The target was the ChsH2 rubredoxin-like zinc ribbon domain-containing protein from Devosia.

Target sequence: MKRQLTLEYAFEFGALEPYYSAVARGVALASVCEQCGYAAFPARILCPKCASSYVKWKPLLGRAQIVHRTTGAKHEFALVRFDGADTQTVVRLHTIPPHASHGWLIVPRDDLIGLWLGAAASDAGKED

Starting nanobody, numbered sequentially along the chain: EVQLVESGGGLVQPGGSLRLSCAASGRTSSIDDMAWFRQAPGQEREFVAGILLEFDKSLYADSVRGRFTNSRDNSKNTLYLQMNSLRAEDTAVYYCAAQVGGRDWQQLLSGNADYWGQGTLVTVSS

Predicted starting complex, target first:
């Protein structure tokens, strides 16, 4: 008797592969619409504003302004706007001082899809 | 092993321009990212500009955006920093830095590069 073979594989979207590869290295790679200039991070293959499929890649510095913090049962989250992006997004927080108004994109700390924000490795991050 | 050598520093008046060079040699194919840093007297070393070689895209600190521009020669072994509209506060020793494969971009931004040049002095004075 032959059972149906279940094929499981990690499928990387071809058009978004540069974005996922960049995030794995802590790089904030935005998509910028060539029609209207709308900058999205997380990146989109279709412009969220005008639906154009003509986007180009632009790395951002990776600094984000913290708009609103929230505490879940096990994790801290924040709504942020990355400098140079027109979008806002929710990120997980890692080791960010309670009164900080900004943070920096870091390498994801787990294998789940999502963005993480931490302190820069300069003064604050190096201590702990 | 990678070696980085900066050149092009000097004395310039405010509002002037200067172009720095960083020549990379050795195992340059392993370089993922390059950057310019600067250190003024009594200050910590700070990020100025960087380039992500995979994307051929540059990033700039806010203090220099619009005035400084990265570029590379055809061989991709020499990184240039074109500095325009120079100000007294741009006076510093400028360092070239490089980071090899697998390193976190935040590490480079924080000044934790794998390789450093010896620096070139830029003085902006009237």
């Amino acid at each position: 008797m032959k059972r149906q073979l279940t094929l499981e594989y990690a499928f990387e979207f071809g058009a978004l592969e540069p974005y996922y590869s960049a995030v794995a290295r802590g790089v904030a790679l935005a998509s910028v619409c060539e029609q209207c200039g709308y900058a999205a991070f997380p990146a989109r293959i279709l412009c969220p504003k005008c639906a154009s499929s003509y986007v180009k890649w632009k790395p951002l510095l990776g600094r984000a302004q913290i708009v609103h913090r929230t505490t879940g049962a096990k994790h801290e989250f924040a709504l942020v706007r990355f400098d140079g992006a027109d979008t806002q997004t929710v990120v997980r927080l890692h080791t960010i001082p309670p009164h900080a108004s900004h943070g920096w994109l870091i390498v994801p700390r787990d294998d789940l899809i999502g963005l993480w924000l931490g302190a820069a490795a300069s003064d604050a991050g190096k201590e702990d | 092993e990678v070696q980085l050598v900066e050149s092009g520093g000097g004395l310039v008046q405010p509002g002037g321009s200067l172009r720095l060079s960083c020549a990379a040699s050795g195992r340059t194919s392993s370089i993922d990212d390059m950057a310019w840093f600067r250190q003024a007297p009594g200050q910590e070393r700070e990020f100025v500009a960087g380039i992500l070689l995979e994307f051929d895209k540059s990033l700039y600190a806010d203090s220099v955006r619009g005035r400084f521009t990265n570029s590379r020669d055809n061989s991709k072994n020499t990184l240039y920093l074109q500095m325009n509209s120079l100000r007294a506060e741009d006076t510093a020793v400028y360092y070239c830095a490089a980071q090899v494969g697998g390193r976190d971009w935040q590490q480079l931004l924080s000044g934790n590069a794998d390789y450093w040049g010896q620096g070139t002095l830029v003085t902006v004075s009237s």

All structures and binding outcomes described here were computed rather than measured.

## Mutant 1

Threonine in place of Asp32 (CDR1) and phenylalanine in place of Trp105 (CDR3) made predicted binding stronger. Position 32 still only grazed target Arg25. Phe105 kept tryptophan's backbone hydrogen bond with Arg25 and its packing against target Val27, so a smaller ring apparently sufficed. Binder Leu59 shifted from target Leu60 to Leu61, against which binder Leu109 stopped packing. These contacts did not explain the gain. Both swaps were carried forward.

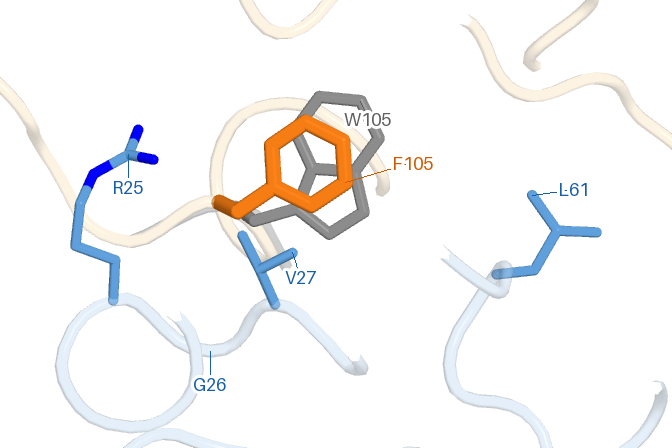
Phenylalanine in place of Trp105 near target Arg25, Gly26 and Val27, with the old side chain gray, the new one orange and target residues blue. Here and below, any dashes link polar atoms that lie close in one sampled model; a bond that most other predictions lack is treated as absent in the text.

## Mutant 2

With glutamine in place of Phe55 and threonine in place of Ser58, both in CDR2, the binder was predicted to underperform the best design so far. Phe55 had packed against target Ala22 and Leu29, whereas polar glutamine only brushed target Arg25 and Leu29. Position 58 stayed marginal to target Pro59, making lost hydrophobic packing the likelier cause.

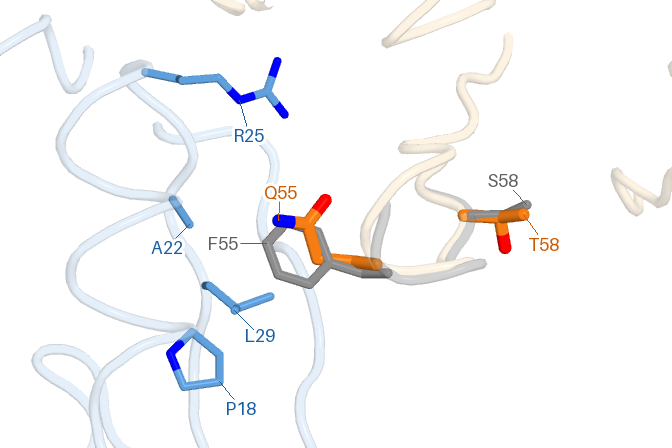
Glutamine in place of Phe55 and threonine in place of Ser58, with target Ala22, Arg25 and Leu29.

## Mutant 3

The predicted affinity conferred by methionine in place of Gly102 and leucine in place of Gln106, both in CDR3, trailed far behind that of the best design so far. No reliable binding arrangement emerged. Gly102 had grazed target Arg25, while Gln106 had hydrogen-bonded to the backbone of target Gly26, something a leucine side chain cannot do.

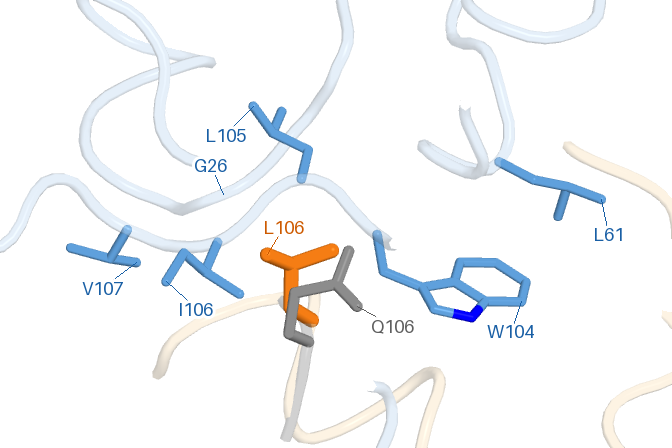
Leucine in place of Gln106, laid onto the earlier pose near target Gly26, Leu61 and Leu105.

## Mutant 4

Leucine in place of Asp33 (CDR1) and tyrosine in place of Gln106 made predicted binding much weaker, and the mutant could not be placed reliably. Leucine could not reproduce Asp33's salt bridge with target Arg25, and tyrosine may have been too bulky to mimic glutamine's bond to target Gly26. Either could have been responsible.

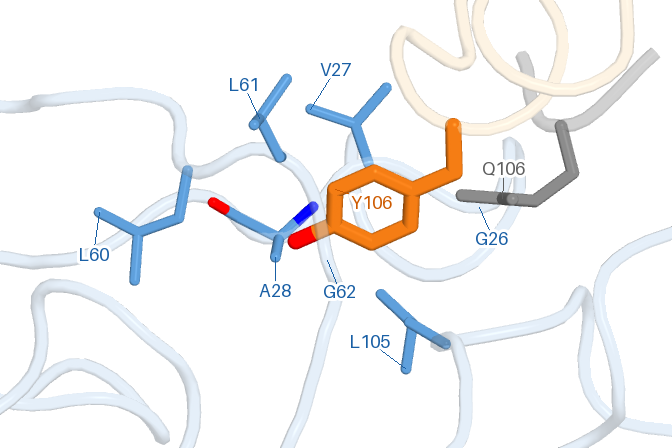
Tyrosine in place of Gln106, laid onto the earlier pose near target Gly26, Leu61 and Leu105.

## Mutant 5

With methionine in place of Thr32 and isoleucine in place of Phe105, the binder fell far short of the best design so far in the prediction. Its position on the target was uncertain. Thr32 had been peripheral, but Phe105 had rested on target Val27 and bonded to target Arg25 through its backbone. Branched isoleucine may have suited that spot less than a flat ring.

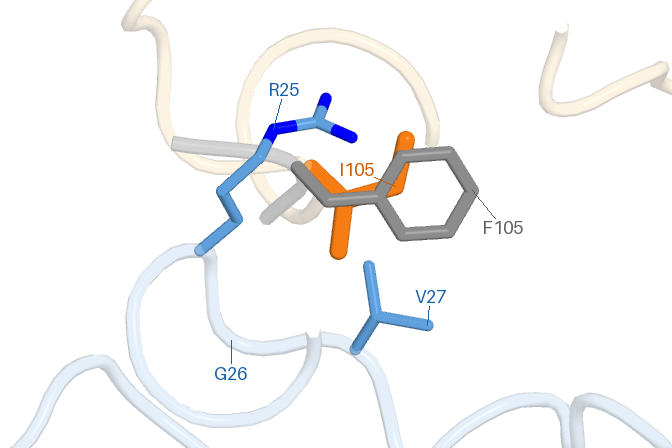
Isoleucine in place of Phe105, with target Arg25, Gly26 and Val27.

## Mutant 6

The computed affinity with glycine in place of Ser58 and glutamate in place of Ser110 (CDR3) lay far below that of the best design so far. No dependable complex emerged. The serines had only skimmed target Pro59 and Ala121, respectively, so their contacts explained little. Glycine might have loosened CDR2, or glutamate might have crowded the alanine.

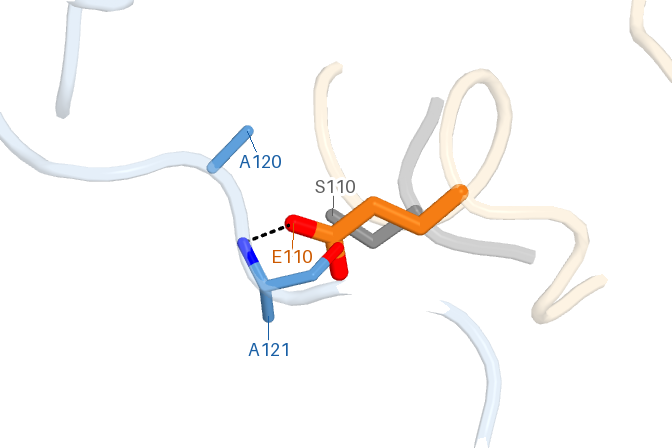
Glutamate in place of Ser110, with target Ala120 and Ala121.

## Mutant 7

Valine in place of Glu54 (CDR2) and tryptophan in place of Phe105 made predicted binding weaker. Glu54 had lightly touched target Ser21 and Arg25, while valine made no lasting contact. The restored tryptophan kept the backbone bond to Arg25 and packed on target Gly26 as well as Val27. Losing an acid near the arginine plausibly hurt, though the larger ring could also have contributed.

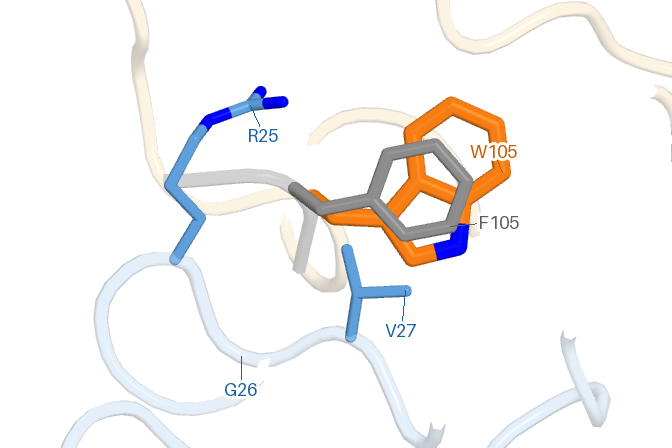
Tryptophan in place of Phe105, with target Arg25, Gly26 and Val27.

## Mutant 8

With glutamate in place of Asp104 (CDR3) and threonine in place of Ser110, the binder roughly matched the best design so far in predicted affinity. The longer acid kept the packing on target Val107, added a hydrogen bond to its backbone and formed a salt bridge with target Arg109. Thr110 packed on target Ala121 and Ser122, and binder Gln106 and Leu109 gained packing. However, binder Arg103 and Gln106 lost hydrogen bonds to target Arg25 and Gly26, respectively, perhaps cancelling the gains. Neither swap was kept.

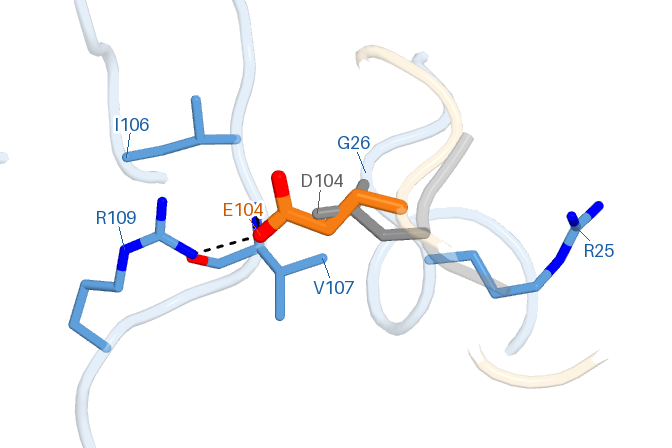
Glutamate in place of Asp104, with target Val107 and Arg109.

## Mutant 9

The modelled affinity conferred by methionine in place of Leu59 (CDR2) and serine in place of Gly102 trailed that of the best design so far. Methionine extended leucine's packing on target Leu61 to target Pro59, and serine, like glycine, hardly reached target Arg25. Neighbouring binder Arg103 lost its backbone hydrogen bond to Arg25, which may have outweighed the extra packing.

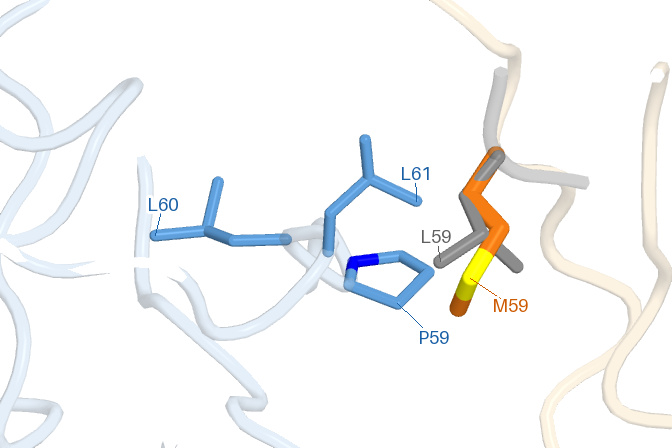
Methionine in place of Leu59, with target Pro59, Leu60 and Leu61.

## Mutant 10

Valine in place of Thr32 and phenylalanine in place of Leu52 (CDR2) made predicted binding much weaker, leaving no trustworthy pose. Valine resembles threonine in size, and position 32 had only grazed target Arg25. Leu52 had packed against both Val27 and Pro59 of the target, where a larger, rigid ring may not have fitted.

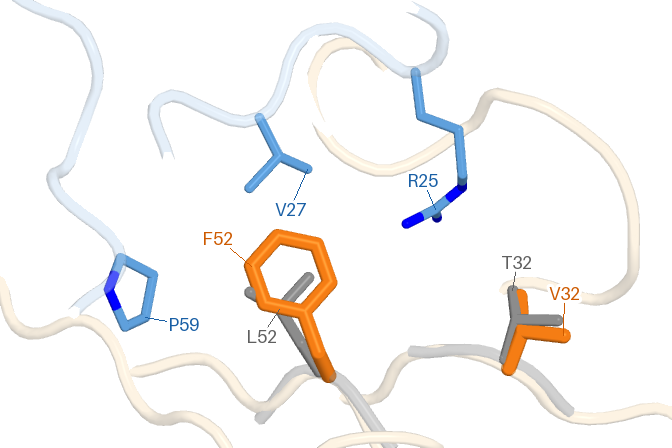
Phenylalanine in place of Leu52 and valine in place of Thr32, laid onto the earlier pose near target Arg25, Val27 and Pro59.

## Mutant 11

With asparagine in place of Asp33 and isoleucine in place of Leu109 (CDR3), the binder was predicted to do far worse than the best design so far. It could not be positioned with confidence. Leu109 had only brushed target Leu61, but asparagine removed the charge behind Asp33's salt bridge with target Arg25. Together with mutant 4, this suggested that the charge mattered, although neither mutant isolated it.

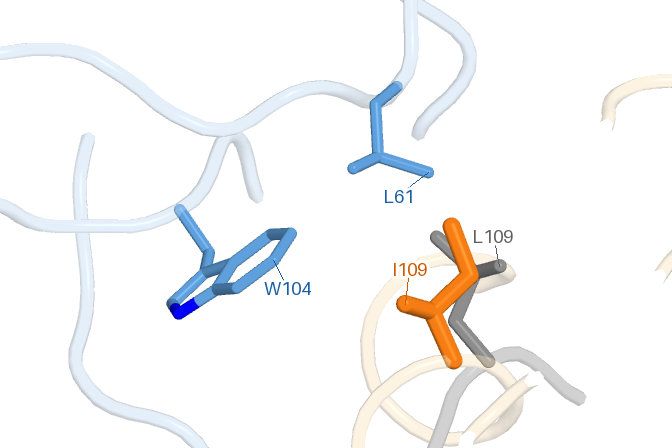
Isoleucine in place of Leu109, with target Leu61 and Trp104.

## Mutant 12

The predicted affinity with tyrosine in place of Leu59 and glycine in place of Asp104 fell far below that of the best design so far. The pose was unresolved. Tyrosine may have been too large for leucine's spot against target Leu61, while glycine removed the side chain that had packed on target Val107.

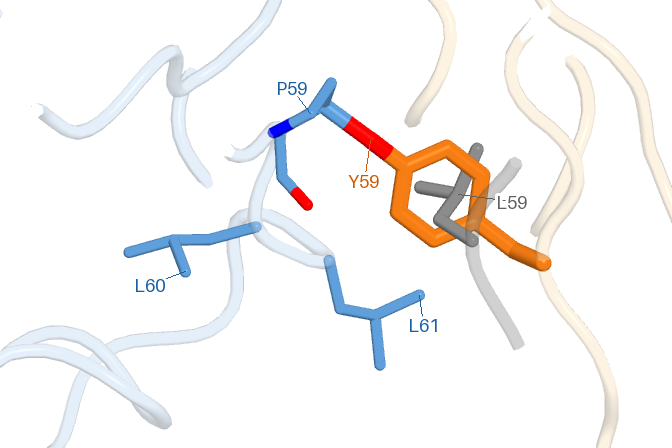
Tyrosine in place of Leu59, with target Pro59, Leu60 and Leu61.

## Mutant 13

Threonine in place of Ser58 and arginine in place of Leu59 made computed binding much weaker, with no reliable complex. Ser58 had hardly touched target Pro59, and mutant 2 had still docked with Thr58. Suspicion therefore fell on arginine, a long, charged replacement for the leucine that met hydrophobic target Leu61.

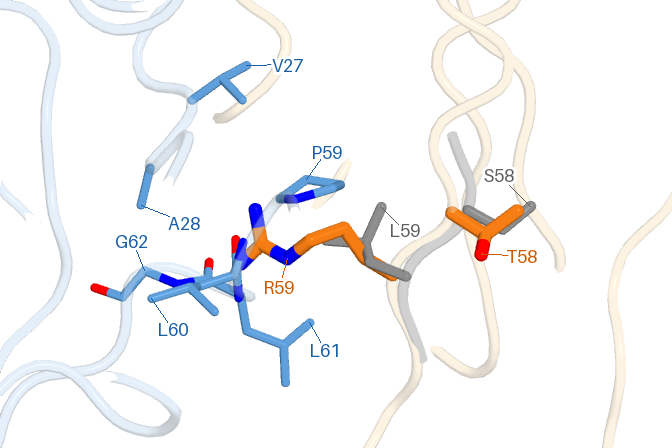
Arginine in place of Leu59 and threonine in place of Ser58, laid onto the earlier pose near target Pro59, Leu60 and Leu61.

## Mutant 14

With asparagine in place of Asp104 and glycine in place of Ser110, the binder was predicted to outperform the best design so far. Asparagine kept the packing on target Val107, so that contact apparently needed no charge. Gly110 skimmed target Ala121, as serine had, and also Ser122. Binder Leu109 regained its packing on target Leu61, perhaps because the loop settled differently. Both swaps were carried forward.

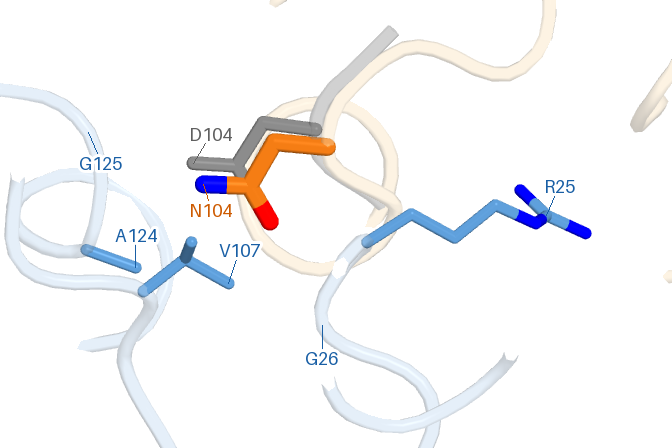
Asparagine in place of Asp104, with target Gly26, Val107 and Ala124.

## Mutant 15

The predicted affinity conferred by serine in place of Lys57 (CDR2) and tyrosine in place of Gly102 exceeded that of the best design so far. Serine preserved lysine's packing on target Pro59, which binder Phe55 now joined. Tyrosine packed against target Arg25, which glycine had scarcely reached. Aromatic rings pair well with arginine's flat, charged end, a plausible source of the gain, though either swap could have helped. Both were carried forward.

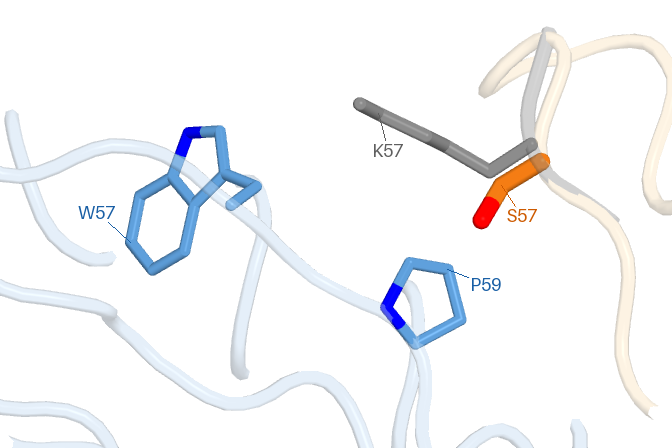
Serine in place of Lys57, with target Trp57 and Pro59.

## Mutant 16

Aspartate in place of Glu54 and aspartate in place of Tyr102 made predicted binding weaker. At position 54, the shorter acid kept the salt bridge that glutamate was by then making with target Arg25. Asp102 only grazed that arginine, suggesting that another negative charge could not replace the ring's packing.

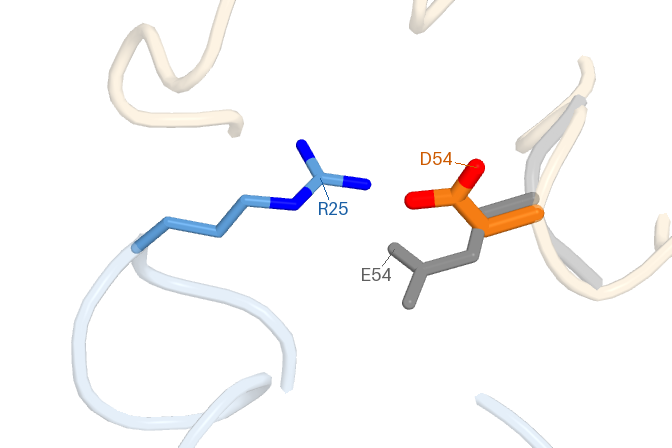
Aspartate in place of Glu54, with target Arg25.

## What the predictions favored

The best design overall was mutant 15, which carried Thr32, Ser57, Tyr102, Asn104, Phe105 and Gly110. Its interface was modelled with confidence, and its predicted binding was far stronger than that of the starting nanobody.

Final sequence: EVQLVESGGGLVQPGGSLRLSCAASGRTSSITDMAWFRQAPGQEREFVAGILLEFDSSLYADSVRGRFTNSRDNSKNTLYLQMNSLRAEDTAVYYCAAQVGYRNFQQLLGGNADYWGQGTLVTVSS

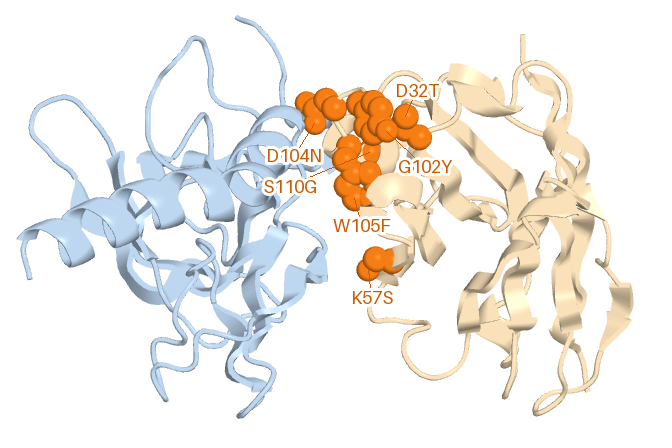
The whole final complex, with the target pale blue, the binder pale orange and side chains differing from the start as orange spheres.

The predictions favored surrounding target Arg25 with acids at binder positions 33 and 54, an aromatic ring at 102, and backbone hydrogen bonds from 103 and 105. They also favored close-fitting hydrophobic side chains on target Val27, Leu29, Pro59 and Leu61, supplied by binder Phe47, Leu52, Phe55, Leu59, Phe105 and Leu109. Binder Gln106 hydrogen-bonded to the backbone of target Gly26 and Leu61, Asn104 covered target Val107, and framework Asp62 paired with target Arg63. Small residues sufficed at binder positions 57 and 110.

The changes to avoid appeared to be neutralizing binder positions 33 or 54, enlarging Leu52, placing bulk or charge at 59, removing the rings at 55, 102 or 105, and giving up Gln106. Because every mutant carried two swaps, these single-position preferences remained inferences.